User: The target is the bacterial endonuclease MutS2.

Target sequence: MERKNQDNSFSDEIILPIEDSIDLHTFHPGDIPEVVEEYLYECIRLNYKEVRIIHGRGKGYQRAVVHKILAQHPQVLSFQDAPYERGGWGAAVVRLKIK

Starting minibinder: MWSRRERRLVIIAMMRIQSARSAEDPEEVRERIVRFFRRNGLSESALRYVLENFEDVIRRLRQ

Computed backbone of the complex, before any changes:
Amino acid sequence: MERKNQDNSFSDEIILPIEDSIDLHTFHPGDIPEVVEEYLYECIRLNYKEVRIIHGRGKGYQRAVVHKILAQHPQVLSFQDAPYERGGWGAAVVRLKIK
Amino acid sequence: MWSRRERRLVIIAMMRIQSARSAEDPEEVRERIVRFFRRNGLSESALRYVLENFEDVIRRLRQ
């Protein structure tokens, strides 16, 4: 016996559920604050305790933008550069307040 | 050229297609992308942009 009602929760997911990491390289630099805010909102909805935001090493501008948003975000417990072997200052490891 | 609303929705789609690396059925994901664009009245250029990025993700996963 198949249940159709359960398919609504799977089929209604917007395109795909997000994962516990995001690569910011494909986004226009001016959109980064909005991307990070939307990403964190979805991560918290999904009860992700720790996520990784990959912003790149380039000029360091994107890192600064990302860190500012994280520092001001009420659901961010802490954040730090990733371990050197996993991108170092090119990525932020973020711990989120989950219940 | 995309409006501010359309650009935001493109961002939302672009954020989510990165999960295609874990997707079980790429054809179903492609249909969800098209459905998202139709439901929101998004332009053909925006759809093409998101689909090109989706195809790049799939291609990189497959050798």
């Amino acid at each position: 016996m198949e249940r159709k009602n359960q398919d609504n929760s799977f089929s209604d997911e917007i395109i795909l559920p997000i994962e516990d990491s995001i690569d910011l390289h494909t986004f226009h630099p001016g959109d980064i604050p909005e991307v990070v805010e939307e990403y964190l909102y979805e991560c918290i909805r999904l009860n992700y305790k720790e996520v990784r935001i990959i912003h790149g090493r380039g000029k360091g501008y994107q890192r600064a933008v990302v860190h500012k948003i994280l520092a001001q975000h009420p659901q961010v417990l802490s954040f730090q550069d990733a371990p050197y072997e996993r991108g170092g200052w090119g990525a932020a490891v973020v711990r989120l307040k989950i219940k | 050229m995309w409006s501010r609303r359309e650009r935001r929705l493109v961002i939302i789609a672009m954020m989510r297609i990165q999960s295609a690396r874990s997707a079980e059925d790429p054809e179903e994901v492609r249909e969800r992308i098209v459905r998202f664009f139709r439901r929101n009245g998004l332009s053909e250029s925006a759809l093409r942009y998101v689909l090109e990025n989706f195809e790049d993700v799939i291609r990189r996963l497959r050798q």

Model: Every structure and outcome discussed here comes from computation, not from measurement.

User: What does N53F do to the binder?

Model: N53F is predicted to strengthen binding greatly. In helix 3, N53 only grazes target T26, whereas F53 lies against both T26 and F27, probably giving that aromatic patch a better nonpolar partner. The pose also shifts, and binder R7 gains a salt bridge to target E34. This mutant becomes the working design.

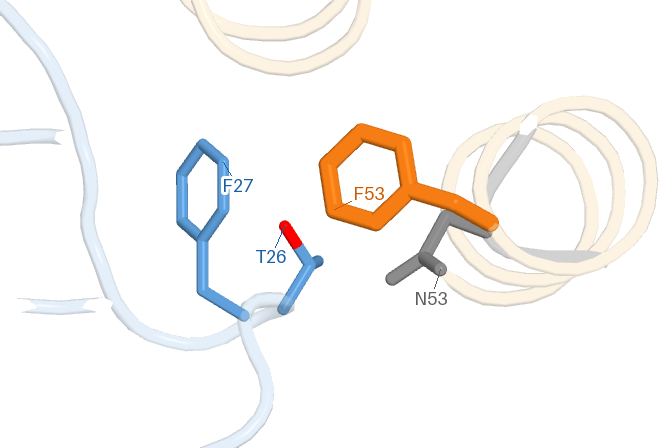
N53F beside target T26 and F27, with the old binder overlaid on the new pose, the old side chain gray, the new one orange and target residues blue. Only one of the repeated predictions is pictured each time, with dashes for its possible hydrogen bonds; the discussion ignores those that don't recur across predictions.

User: How about Q18D, in helix 1?

Model: Q18D is predicted to be very damaging. Binder Q18 hydrogen-bonds to target T26 and the backbone of D23. D18 keeps the T26 bond but loses D23, perhaps because aspartate is too short to span them. The working design keeps Q18.

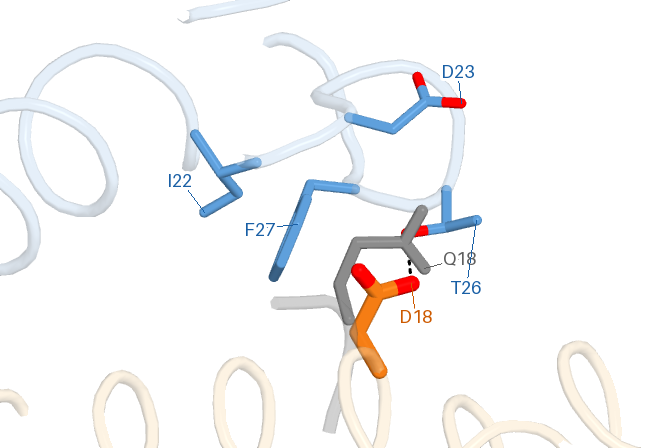
Q18D with target I22, D23, T26 and F27.

User: What happens with S22H+R32A?

Model: S22H+R32A outperforms the working design in silico and replaces it. In helix 1, S22 has no consistent partner, while the longer H22 hydrogen-bonds to target E19. In helix 2, R32 skims target E13 and I14, while the small A32 settles against I14. The pose shifts too, and neither swap can be credited alone.

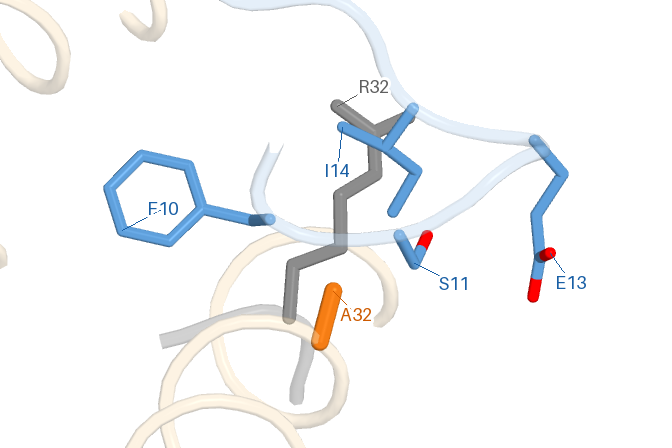
R32A with target F10, S11, E13 and I14.

User: And I11T+S19R?

Model: I11T+S19R is predicted to destabilize the complex severely and is dropped. In helix 1, I11 rests against target E34, V35 and E38, and the smaller, more polar T11 loses E34. R19 keeps serine's hydrogen bond to the target P17 backbone, but binder H22 loses its bond to target E19. Either reduced nonpolar coverage or arginine's bulk could be responsible.

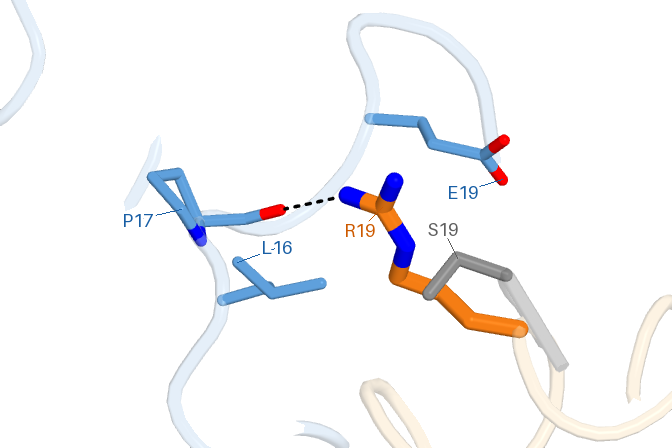
S19R with target L16, P17 and E19.

User: What about E28L+N40Q, in helix 2?

Model: E28L+N40Q is predicted to be neutral. Binder E28 leans on target I14, which L28 only brushes, and position 40 has no stable target contact with either side chain. Neither swap is carried forward.

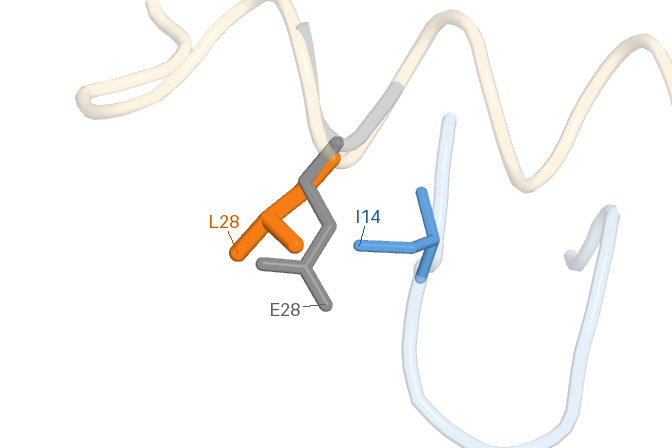
E28L with target I14.

User: How does M15Y+Q18Y fare?

Model: M15Y+Q18Y underperforms in silico and is set aside. In helix 1, M15 contacts target I22, E38 and Y39, and Y15 trades E38 for I18. Binder Y18 keeps the bond to the target D23 backbone and touches I22, T26 and F27, but lacks glutamine's hydrogen bond to T26. The rings may fit less well despite their broad contact, though their effects cannot be separated.

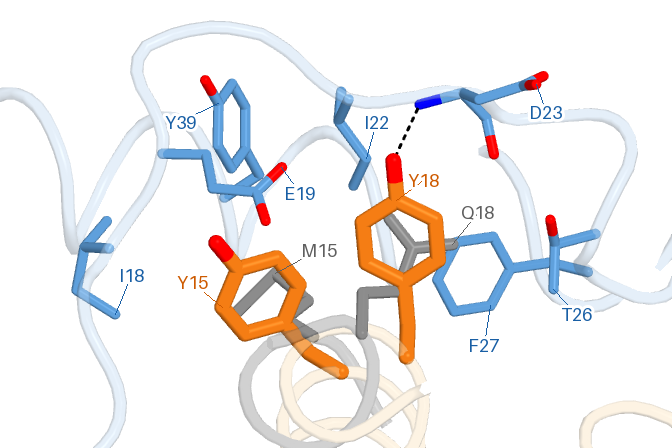
M15Y+Q18Y with target I18, E19, I22, D23, T26, F27 and Y39.

User: What comes of M15I+R60Y?

Model: M15I+R60Y is predicted to be advantageous. Binder I15 retains methionine's partners and adds target I18 and V35, suggesting that a branched aliphatic side chain suits this largely hydrophobic patch. In helix 3, R60 hydrogen-bonds to the target H25 backbone, while Y60 has no regular partner. The contacts point toward M15I, but no mutant isolates it. Both swaps enter the working design.

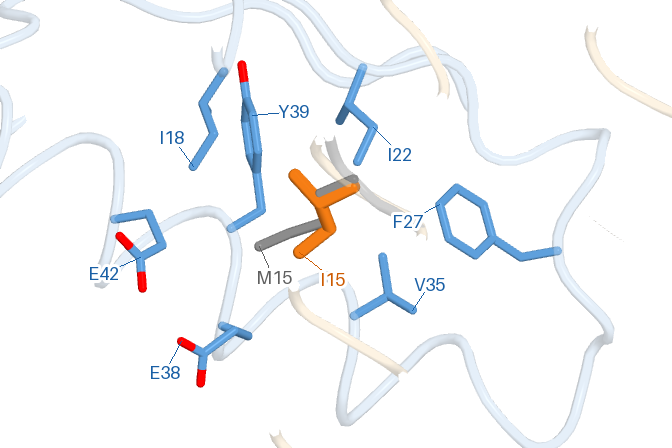
M15I with target I18, I22, F27, V35, E38, Y39 and E42.

User: And I12L+Q18D?

Model: I12L+Q18D is predicted to weaken binding and is not kept. In helix 1, L12 preserves isoleucine's contact with target E38 and adds E42. Binder D18 holds the target D23 backbone this time but loses the T26 hydrogen bond, again consistent with insufficient reach.

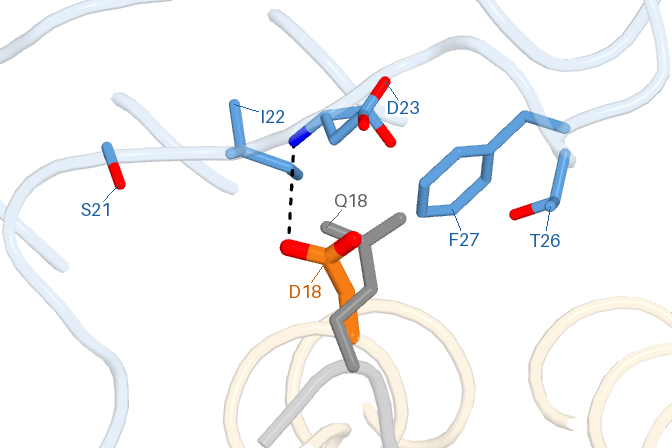
Q18D with target S21, I22, D23, T26 and F27.

User: What does Q18D+R21K do?

Model: Q18D+R21K is predicted to be harmful, so the working design stands. In helix 1, K21 maintains arginine's salt bridge to target E19. Binder D18 still touches target F27 but bonds to neither D23 nor T26, which seems the likelier cause. Binder H22 also loses its bond to target E19.

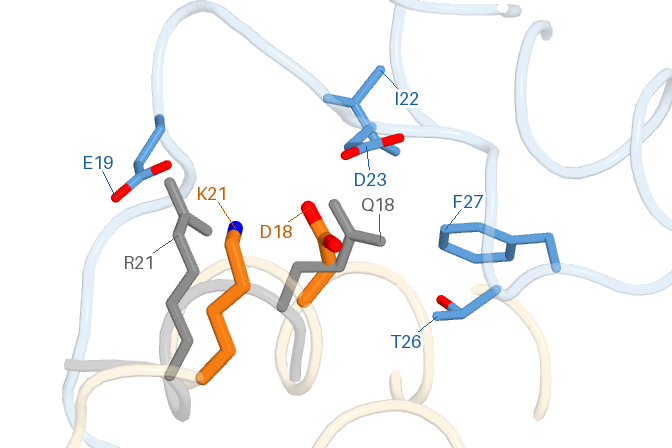
Q18D+R21K with target E19, I22, D23, T26 and F27.

User: How about Q18D+E24R?

Model: In silico, Q18D+E24R underperforms, and it is discarded. Binder E24, in a loop, has no lasting target contact, whereas R24 hydrogen-bonds to the target I14 backbone and touches target I15. Binder D18 keeps target D23 and F27 but lacks the T26 bond, and binder H22 again loses its bond to target E19. The new loop contacts apparently do not compensate.

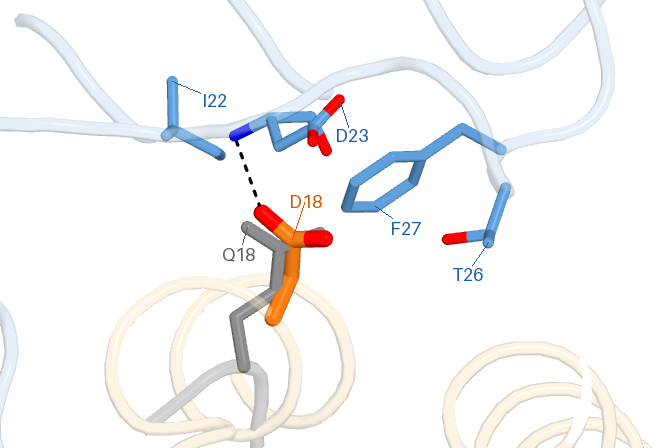
Q18D with target I22, D23, T26 and F27.

User: And Q18D+D56A?

Model: Q18D+D56A is predicted to destabilize the complex and is left behind. Position 56, in helix 3, only grazes target T26 as either aspartate or alanine. Binder D18 bonds to the target D23 backbone but not to T26, so the loss of glutamine is the more plausible explanation.

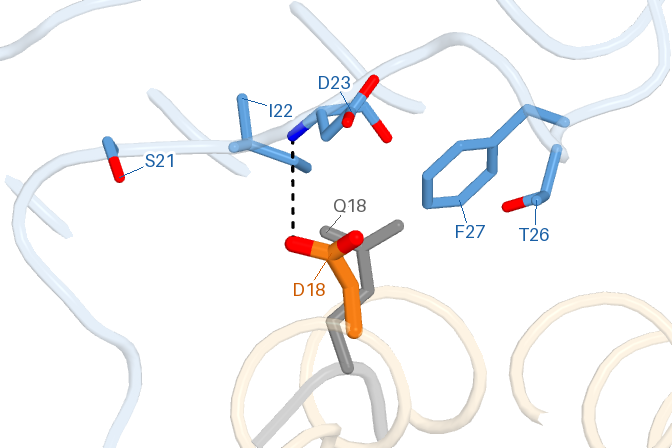
Q18D with target S21, I22, D23, T26 and F27.

User: What happens with I12L+V29I?

Model: I12L+V29I is predicted to be tolerated, with no clear gain. Binder position 12 moves its contact from target E38 to E42. In helix 2, V29 touches target I14 and L16, while I29 keeps only L16. These conservative swaps preserve hydrophobic character, which may be enough here. The working design is unchanged.

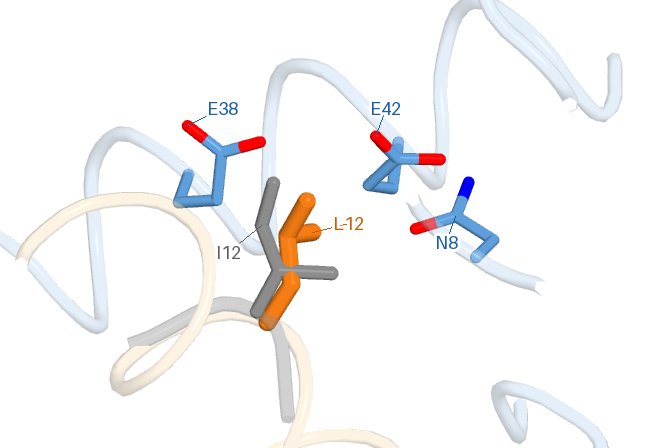
I12L with target N8, E38 and E42.

User: What about F53G?

Model: F53G is predicted to weaken binding sharply. Binder F53 covers target T26 and F27, and glycine, with no side chain, loses both. Glycine may also loosen helix 3. Together with N53F, this single swap marks the position as important, and F53 stays.

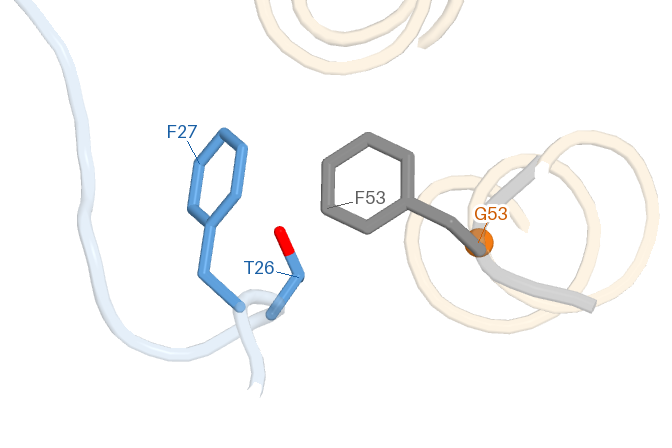
F53G with target T26 and F27.

User: How does A32K+F53L fare?

Model: A32K+F53L is predicted to be very harmful and is rejected. Binder K32 still meets target I14, and binder L53 still meets target T26 and F27, so the contacts at these sites do not explain the result. Elsewhere, binder I11 loses target D31 and binder I15 loses target V35. Leucine may be a poor substitute for a ring, or lysine too bulky at position 32.

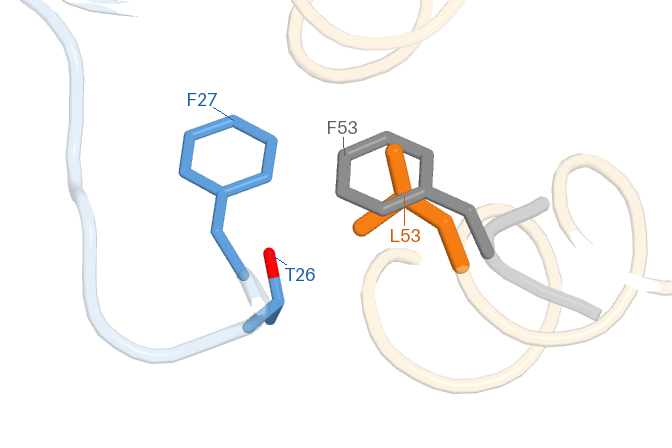
F53L with target T26 and F27.

User: And R7K+R21E?

Model: R7K+R21E underperforms in silico by a wide margin, and both arginines stay. In helix 1, K7 retains the salt bridges to target D31 and E34. Binder E21, however, loses the bridge to target E19. Reversing a charge near that acidic residue is the likelier problem, although it is not tested alone.

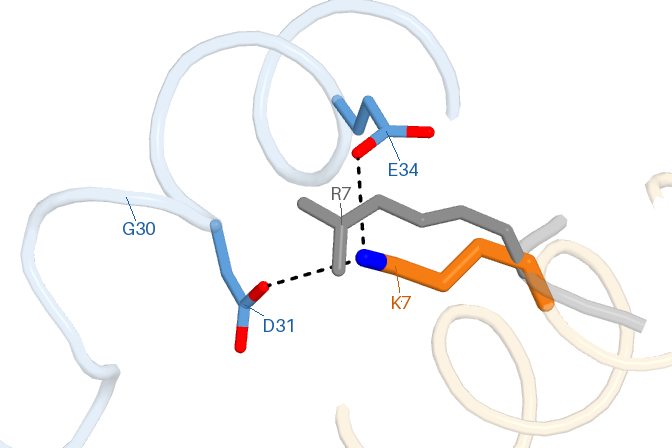
R7K with target G30, D31 and E34.

User: What does D25P do?

Model: D25P is predicted to be damaging and is not adopted. Neither residue at this binder loop position engages the target consistently, so the effect is probably indirect. Proline's rigid backbone might reposition helix 1, where contacts rearrange: binder I15 loses target I18 and binder Q18 loses target F27, although binder R16 gains a salt bridge to target E42.

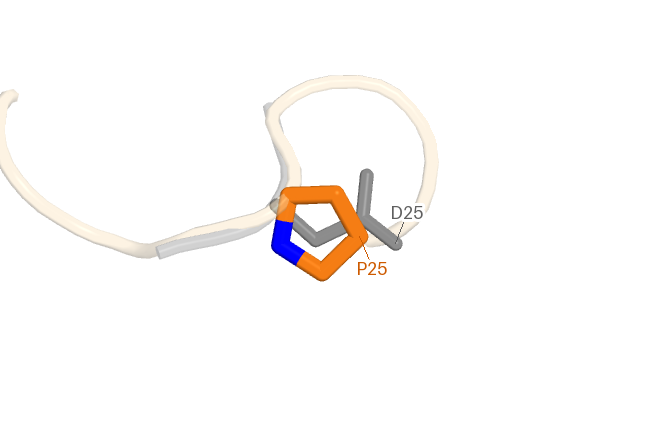
D25P, with no target residue close enough to be drawn.

User: Which design is best overall?

Model: It is the working design carrying M15I+S22H+R32A+N53F+R60Y, which is predicted to bind far better than the start and has a confidently modelled interface.

Final sequence: MWSRRERRLVIIAMIRIQSARHAEDPEEVREAIVRFFRRNGLSESALRYVLEFFEDVIRYLRQ

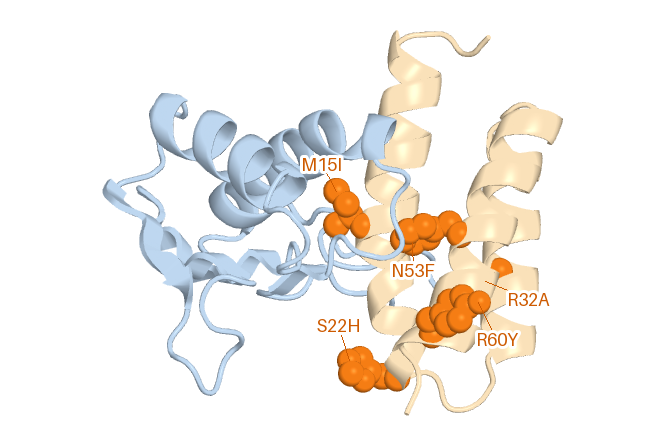
The whole final complex, with the target pale blue, the binder pale orange and side chains that differ from the start as orange spheres.

User: What does this target want from a binder?

Model: The predictions favor a hydrophobic center bordered by well-placed polar groups. The clearest evidence, from single swaps, supports phenylalanine at binder position 53, against target T26 and F27, and glutamine at 18, linking target T26 with the D23 backbone. Evidence from paired swaps supports isoleucines at binder positions 11 and 15, which together cover target I18, I22, V35 and Y39.

Around that center, the favored design meets acidic residues with positive charges and hydrogen bonds: binder R7 pairs with target D31 and E34, binder R8 with target E38, and binder R21 and H22 with target E19. A small residue at binder position 32 appears to suit target I14, while positions 12, 28, 29 and 40 allow some variation.

The predictions argue against aspartate at binder position 18, glycine or asparagine at 53, and proline at 25. Less certainly, because these swaps come in pairs, they also disfavor threonine at 11, tyrosines at 15 and 18, arginine at 19, a negative charge at 21, lysine at 32 and leucine at 53.